A minibinder against a PadR transcription regulator

The target is the transcription regulator PadR N-terminal domain-containing protein from Bacilli.

Target sequence: MGKTNQFKKGVLELCVLYLLQNRDRYGYELTQKVDKYISLTEGALYPILRRLVKEGYCETYLKESSNGPARKYYKITSEGREYLTDLESEWTIFVKNVSLIKMEEDNEED

Starting minibinder: HMSPKEREAEELFEKAKKLTAEQMRAYLEKGDDEIVDRVGYLAGKSHDEAVEAHKNGDYEKAIEILKGIIAWLEKLAAQR

Predicted starting complex, target first:
């Protein structure tokens, strides 16, 4: 089995940071939003979230609410925004290069 | 004006909320991020599922979900 999980880990950091760039979100919310498009096992996002916090790309805070449970929210930092920009650039280049390889097969010279 | 089952569900929502906050605060003070994350995930999932059942008028299902998370939170509290 190729390392689909390792590929997903790099993409999952990008996905999380996209979801945090404009608003703070809690872990279960992030899991549900990513899982809508990329299948996740239960709790799969939390090691990624913990790493982003450890590296200083996100911060956390506890928010108590009158209409729901206390939740641990994630907030992107300025360092996280810089990291997001770098990740997005790398992803864009990666996708372009994969497309060029596909076109090599489609447009093979004769 | 609520039915008895609707009232029971509302009381359980409040109890689950209080227990969740208590456990998250306690384990945040201890620095145990894995337990905080586990509480947040399970309580959040249970809450959202119970809210959906409640919106659909399935108060028995909401009660079942809430009793499950409350029992788990109480066991966690007893282990501290």
């Amino acid at each position: 089995m190729g390392k689909t999980n390792q590929f997903k880990k790099g993409v999952l950091e990008l996905c999380v940071l996209y979801l945090l760039q404009n608003r703070d979100r809690y872990g279960y919310e992030l899991t549900q939003k990513v899982d809508k498009y990329i299948s996740l096992t239960e709790g799969a996002l939390y090691p990624i979230l913990r790493r982003l916090v450890k590296e200083g790309y996100c911060e956390t805070y506890l928010k108590e609410s009158s209409n729901g449970p206390a939740r641990k929210y994630y907030k992107i930092t300025s360092e996280g925004r810089e990291y997001l920009t770098d990740l997005e650039s790398e992803w864009t280049i990666f996708v372009k290069n994969v497309s060029l390889i596909k076109m090599e097969e489609d447009n093979e010279e004769d | 004006h609520m039915s008895p089952k609707e009232r029971e569900a509302e009381e359980l929502f409040e109890k689950a909320k209080k227990l969740t906050a208590e456990q998250m605060r306690a384990y945040l003070e201890k620095g145990d991020d894995e337990i905080v994350d586990r509480v947040g995930y399970l309580a959040g999932k249970s809450h959202d599922e119970a809210v959906e059942a409640h919106k659909n008028g399935d108060y028995e299902k909401a009660i079942e979900i809430l009793k499950g998370i409350i029992a788990w939170l109480e066991k966690l509290a007893a282990q501290r």

All structures and binding effects here are model predictions, and experiments might show something different.

The first candidate is D37E. On the binder's second helix, D37 forms salt bridges with target R50 and K72, hydrogen-bonds to Y74 and rests against Y46. With D37E, the binder is predicted to grip the target worse. Glutamate keeps the tyrosine contacts but loses the salt bridges, probably because its extra carbon misplaces the charge.

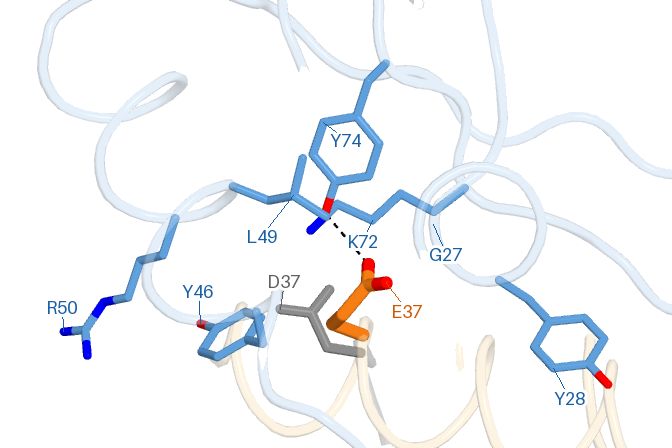
D37E near target Y46, R50, K72 and Y74, with the old side chain gray, the new one orange and target residues blue. Each close-up shows one of several predicted models, with close polar atoms joined by dashes; only those that persist from model to model count as bonds in the text.

D48N replaces a second-helix aspartate that touches target Y28 and pairs with R71. For this variant, predicted binding persists essentially unchanged. Asparagine keeps the Y28 contact without the salt bridge, suggesting that this charge pair adds little. D48 stays.

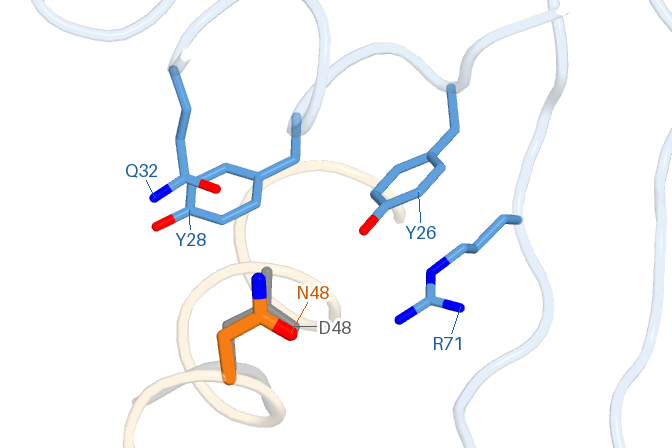
D48N beside target Y28 and R71.

K45N shortens a second-helix lysine that lies against target Y28. The model suggests that it leaves affinity far lower than before. No reliable bound arrangement emerges. Lysine's long carbon chain may suit the aromatic ring, though that contact alone hardly explains so large a drop.

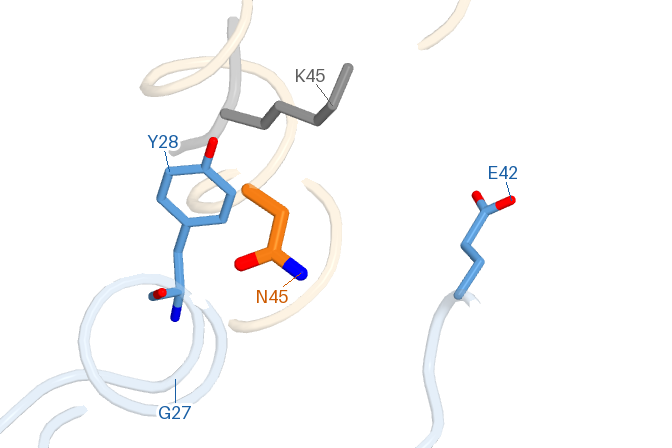
K45N near target Y28 and E42.

D48F puts an aromatic ring in place of the binder aspartate that meets target Y28 and R71. For predicted binding, D48F is neutral. Phenylalanine touches Y28 and gives up the salt bridge, just as asparagine does, so the position appears tolerant. The starting design remains the best design so far.

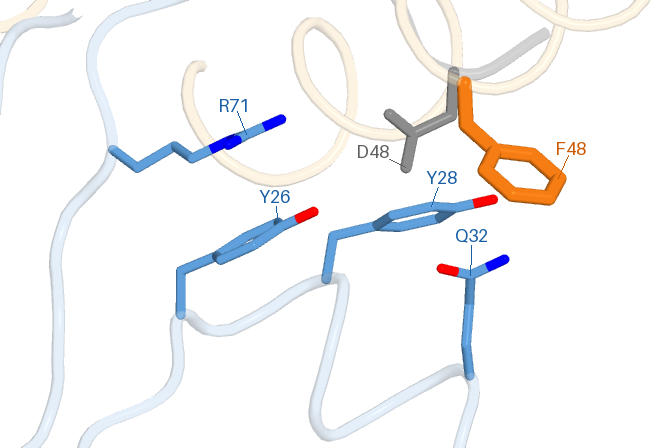
D48F beside target Y28 and R71.

On the binder's first helix, K17T replaces a lysine that hydrogen-bonds to the backbone of target S66 and touches G68. In simulations, this variant is predicted to bind about as favorably as the best design so far. Threonine retains only the G68 contact, while binder R25 settles against target E64. The hydrogen bond seems dispensable, but K17 stays.

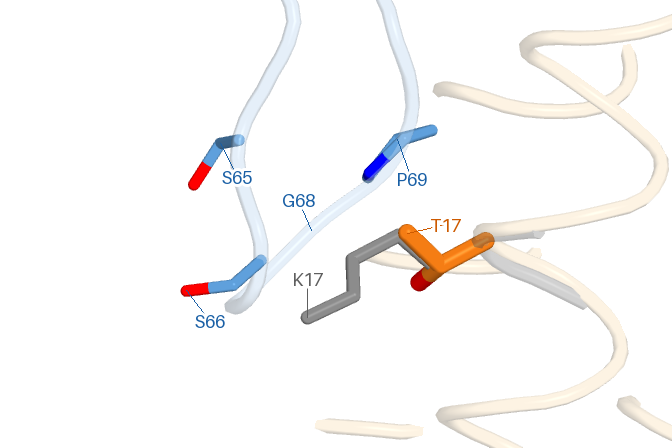
K17T at the target loop containing S66 and G68.

D37G removes the binder side chain that engages target Y46, R50, K72 and Y74. With D37G, the modelled grip is far worse. The complex cannot be placed with confidence. Glycine offers neither charge nor side-chain hydrogen bonds, and it may also loosen the helix.

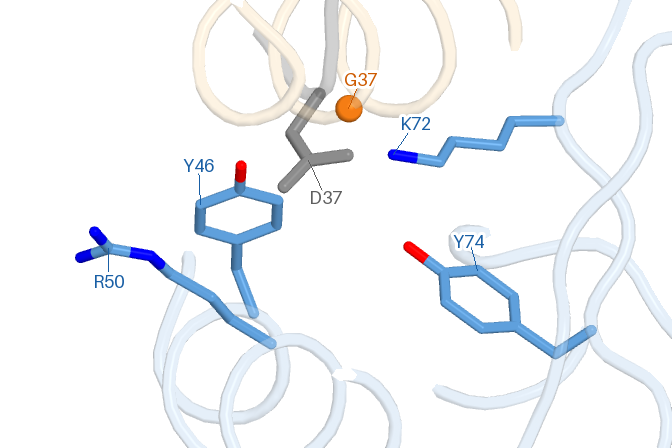
D37G facing target Y46, R50, K72 and Y74.

Y41F takes the hydroxyl off a second-helix tyrosine that nestles against target Y28, E42 and Y46. Predicted binding persists essentially unchanged for this variant. The ring keeps the same partners, and binder K45 gains a salt bridge with target E42. The hydroxyl appears unnecessary, although the replacement is not adopted.

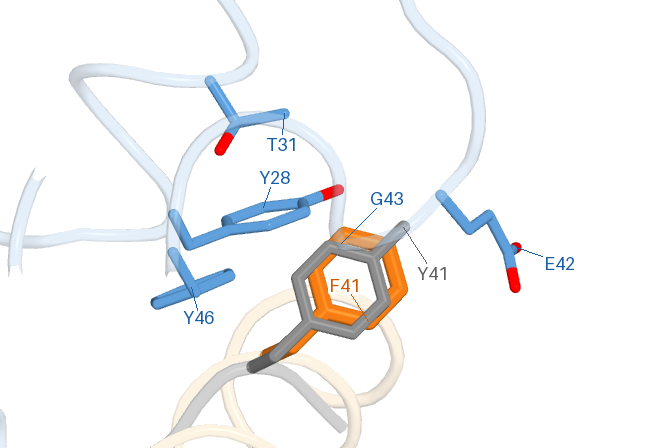
Y41F among target Y28, E42 and Y46.

D37N neutralizes the binder aspartate that pairs with target R50 and K72 while keeping nearly the same shape. The model suggests that it leaves affinity lower than before. Asparagine still touches Y46 and hydrogen-bonds to K72 and Y74, but cannot form salt bridges. Together with the glutamate and glycine results, this implies a need for negative charge at aspartate's reach.

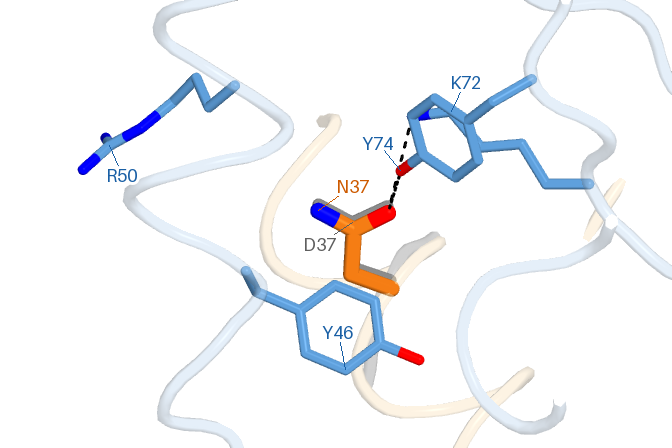
D37N facing target Y46, R50, K72 and Y74.

L28F enlarges a leucine on the binder's first helix that contacts target L62. For predicted binding, L28F is beneficial. The ring spreads across target T60, Y61, L62 and K72, and likely buries more of this strand surface than leucine can. This candidate becomes the best design so far, and F28 is carried forward.

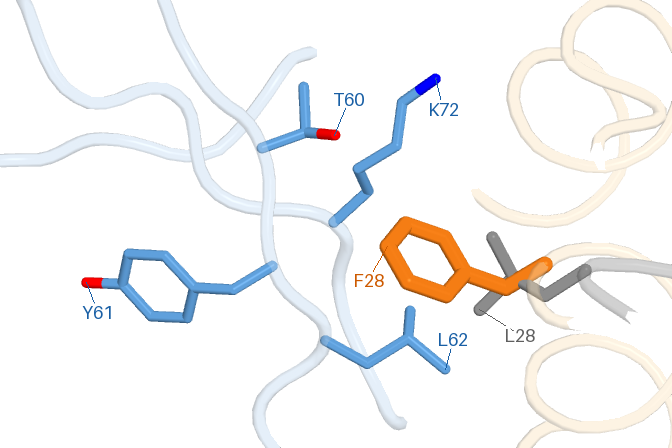
L28F against target T60, Y61, L62 and K72.

F28R exchanges that binder ring, which covers target T60, Y61, L62 and K72, for a long charged chain. In simulations, the variant is predicted to bind far less favorably than the best design so far. Arginine reaches only L62, and binder D33 loses its contact with target R50 and its salt bridge with K72. Reduced packing and a positive charge near K72 plausibly both contribute.

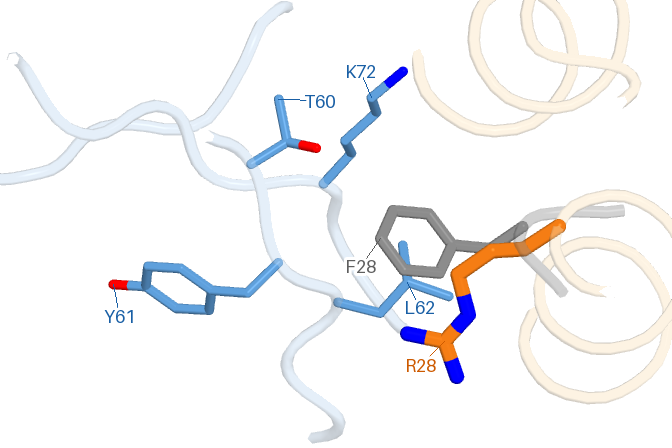
F28R near target T60, Y61, L62 and K72.

Y41F is next made alongside F28, again altering the binder tyrosine that touches target Y28, E42 and Y46. With this replacement, the binder is expected to grip about the same. Those contacts all survive, which again suggests that the ring does the work. Y41 is retained.

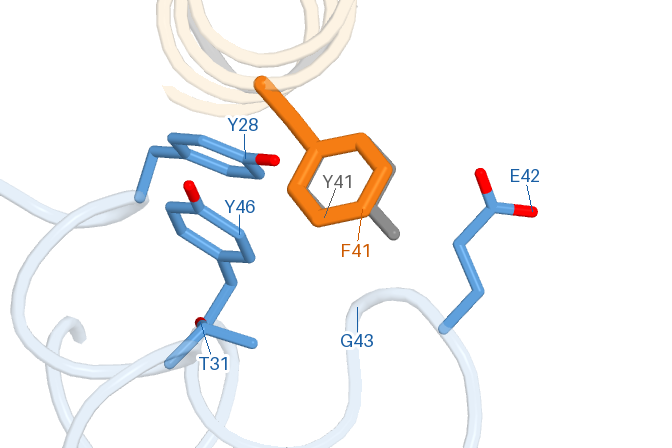
Y41F beside target Y28, E42 and Y46.

K45N is also made in the F28 design, where the binder lysine still leans on target Y28. For this variant, predicted binding deteriorates. Asparagine touches Y28 and even hydrogen-bonds to it. A short amide thus seems a poor substitute in either background, perhaps because it lacks lysine's carbon chain or its positive charge near target E42.

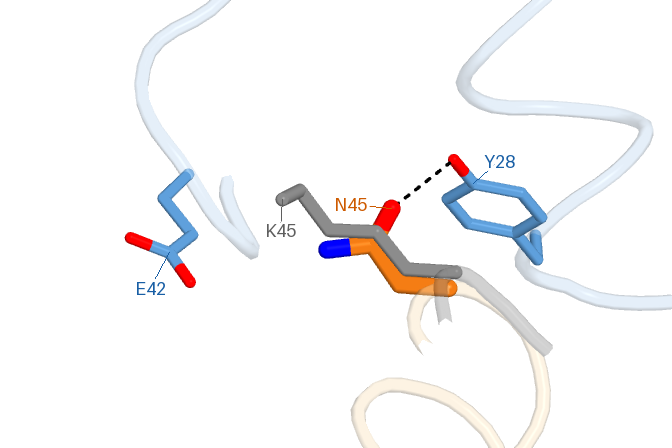
K45N beside target Y28 and E42.

F28A trims the binder ring lying across target T60, Y61, L62 and K72 to a methyl group. The model suggests that it leaves affinity far lower than before. Alanine only grazes L62, and binder D33 leaves target R50. New contacts from binder H47 to target N67 and G68 evidently do not compensate. The series at this position points to a need for nonpolar bulk.

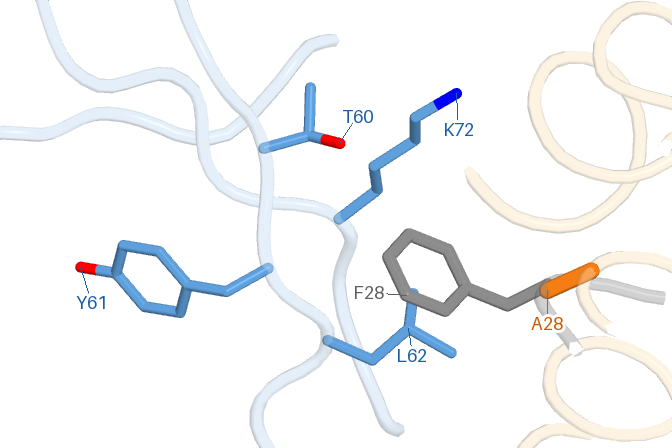
F28A facing target T60, Y61, L62 and K72.

E34R reverses the charge of a second-helix glutamate at the fringe of target R50. For predicted binding, E34R is neutral. The arginine lies against R50, bringing like charges close, while binder D33 loses its R50 contact and binder R25 gains one with target L62. Added packing may offset the repulsion, and E34 stays.

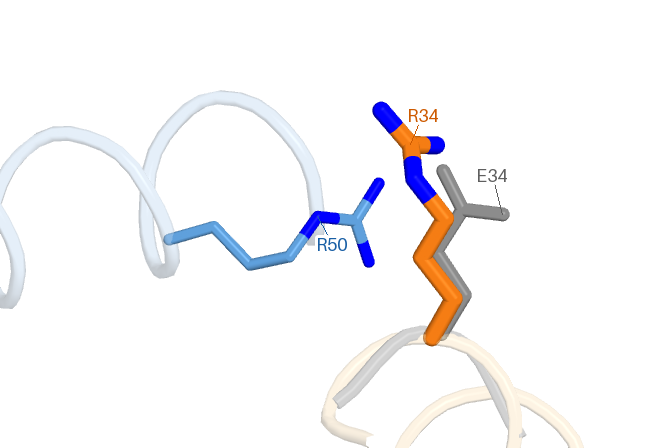
E34R next to target R50.

V36A shrinks a second-helix valine that rests against target K72. In simulations, this variant is predicted to bind less favorably than the best design so far. Alanine makes no lasting target contact, although binder R25 picks up target L62. Valine probably supports the carbon chain of K72, the lysine that pairs with binder D33 and D37.

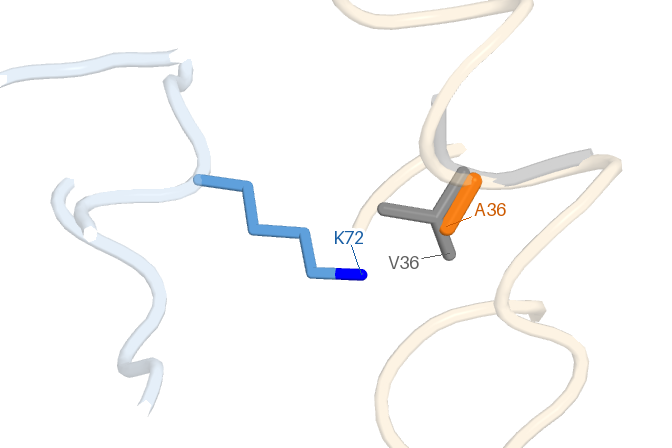
V36A near target K72.

G44Q adds a side chain to the binder's second helix, where glycine only brushes target Y28, P69 and R71. With G44Q, the binder is predicted to grip the target better. Glutamine fits against target Y26, Y28 and P69 and hydrogen-bonds to R71. It likely fills a vacant space with a suitable polar tip, and may also steady the helix. Q44 joins F28 in the best design so far.

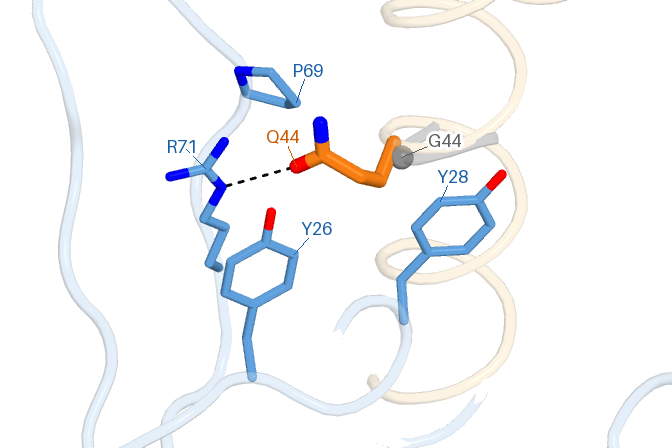
G44Q among target Y26, Y28, P69 and R71.

K17Y replaces the binder lysine that now touches target S66 and G68 and hydrogen-bonds to the S66 backbone. For this variant, computed binding stays about the same. Tyrosine lies along the target loop from S66 to P69 but lacks the hydrogen bond. As with threonine, the details of contact here seem to matter little, so K17 remains.

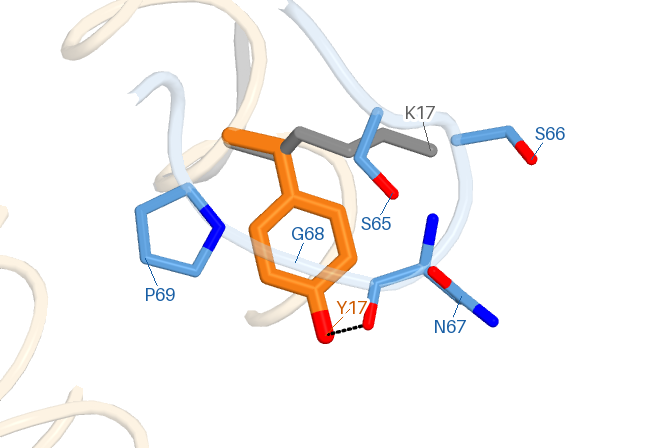
K17Y along target S66, N67, G68 and P69.

Y41F is made with both F28 and Q44 present, the binder tyrosine still meeting target Y28, E42 and Y46. The model suggests that it leaves affinity where it was. The ring contacts hold, and a salt bridge from binder K45 to target E42 reappears without evident benefit. Y41 is kept.

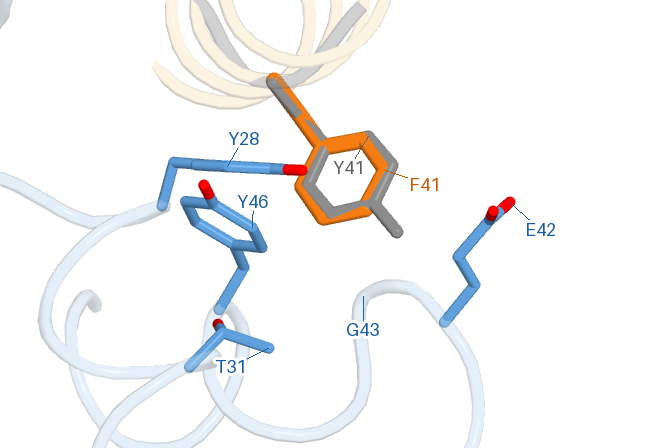
Y41F against target Y28, E42 and Y46.

The best design overall carries L28F and G44Q. It is predicted to bind far better than the starting design, with a confidently modelled interface.

Final minibinder: HMSPKEREAEELFEKAKKLTAEQMRAYFEKGDDEIVDRVGYLAQKSHDEAVEAHKNGDYEKAIEILKGIIAWLEKLAAQR

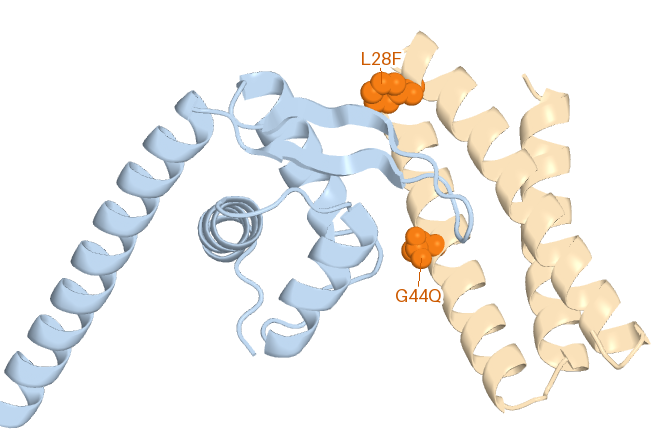
The final complex, with the target pale blue, the binder pale orange and the replaced side chains, F28 and Q44, as orange spheres.

The predictions favor a large nonpolar ring at binder position 28, covering target T60, Y61, L62 and K72. They favor aspartate at binder 37 to pair with target R50 and K72, with valine at binder 36 supporting that lysine. Around target Y28, they favor binder glutamine at 44, reaching R71, and lysine at 45, while tyrosine and phenylalanine serve equally at 41. Binder T20, M24, R25, D33 and H47 also line the interface, but their preferences are untested.

Binder positions 17, 34 and 48 tolerate the replacements tried, and extra contacts there bring no predicted gain. The changes to avoid, on these predictions, are shrinking binder 28 or making it positive, lengthening, neutralizing or removing the aspartate side chain at 37, trimming 36 to alanine, and shortening 45 to asparagine.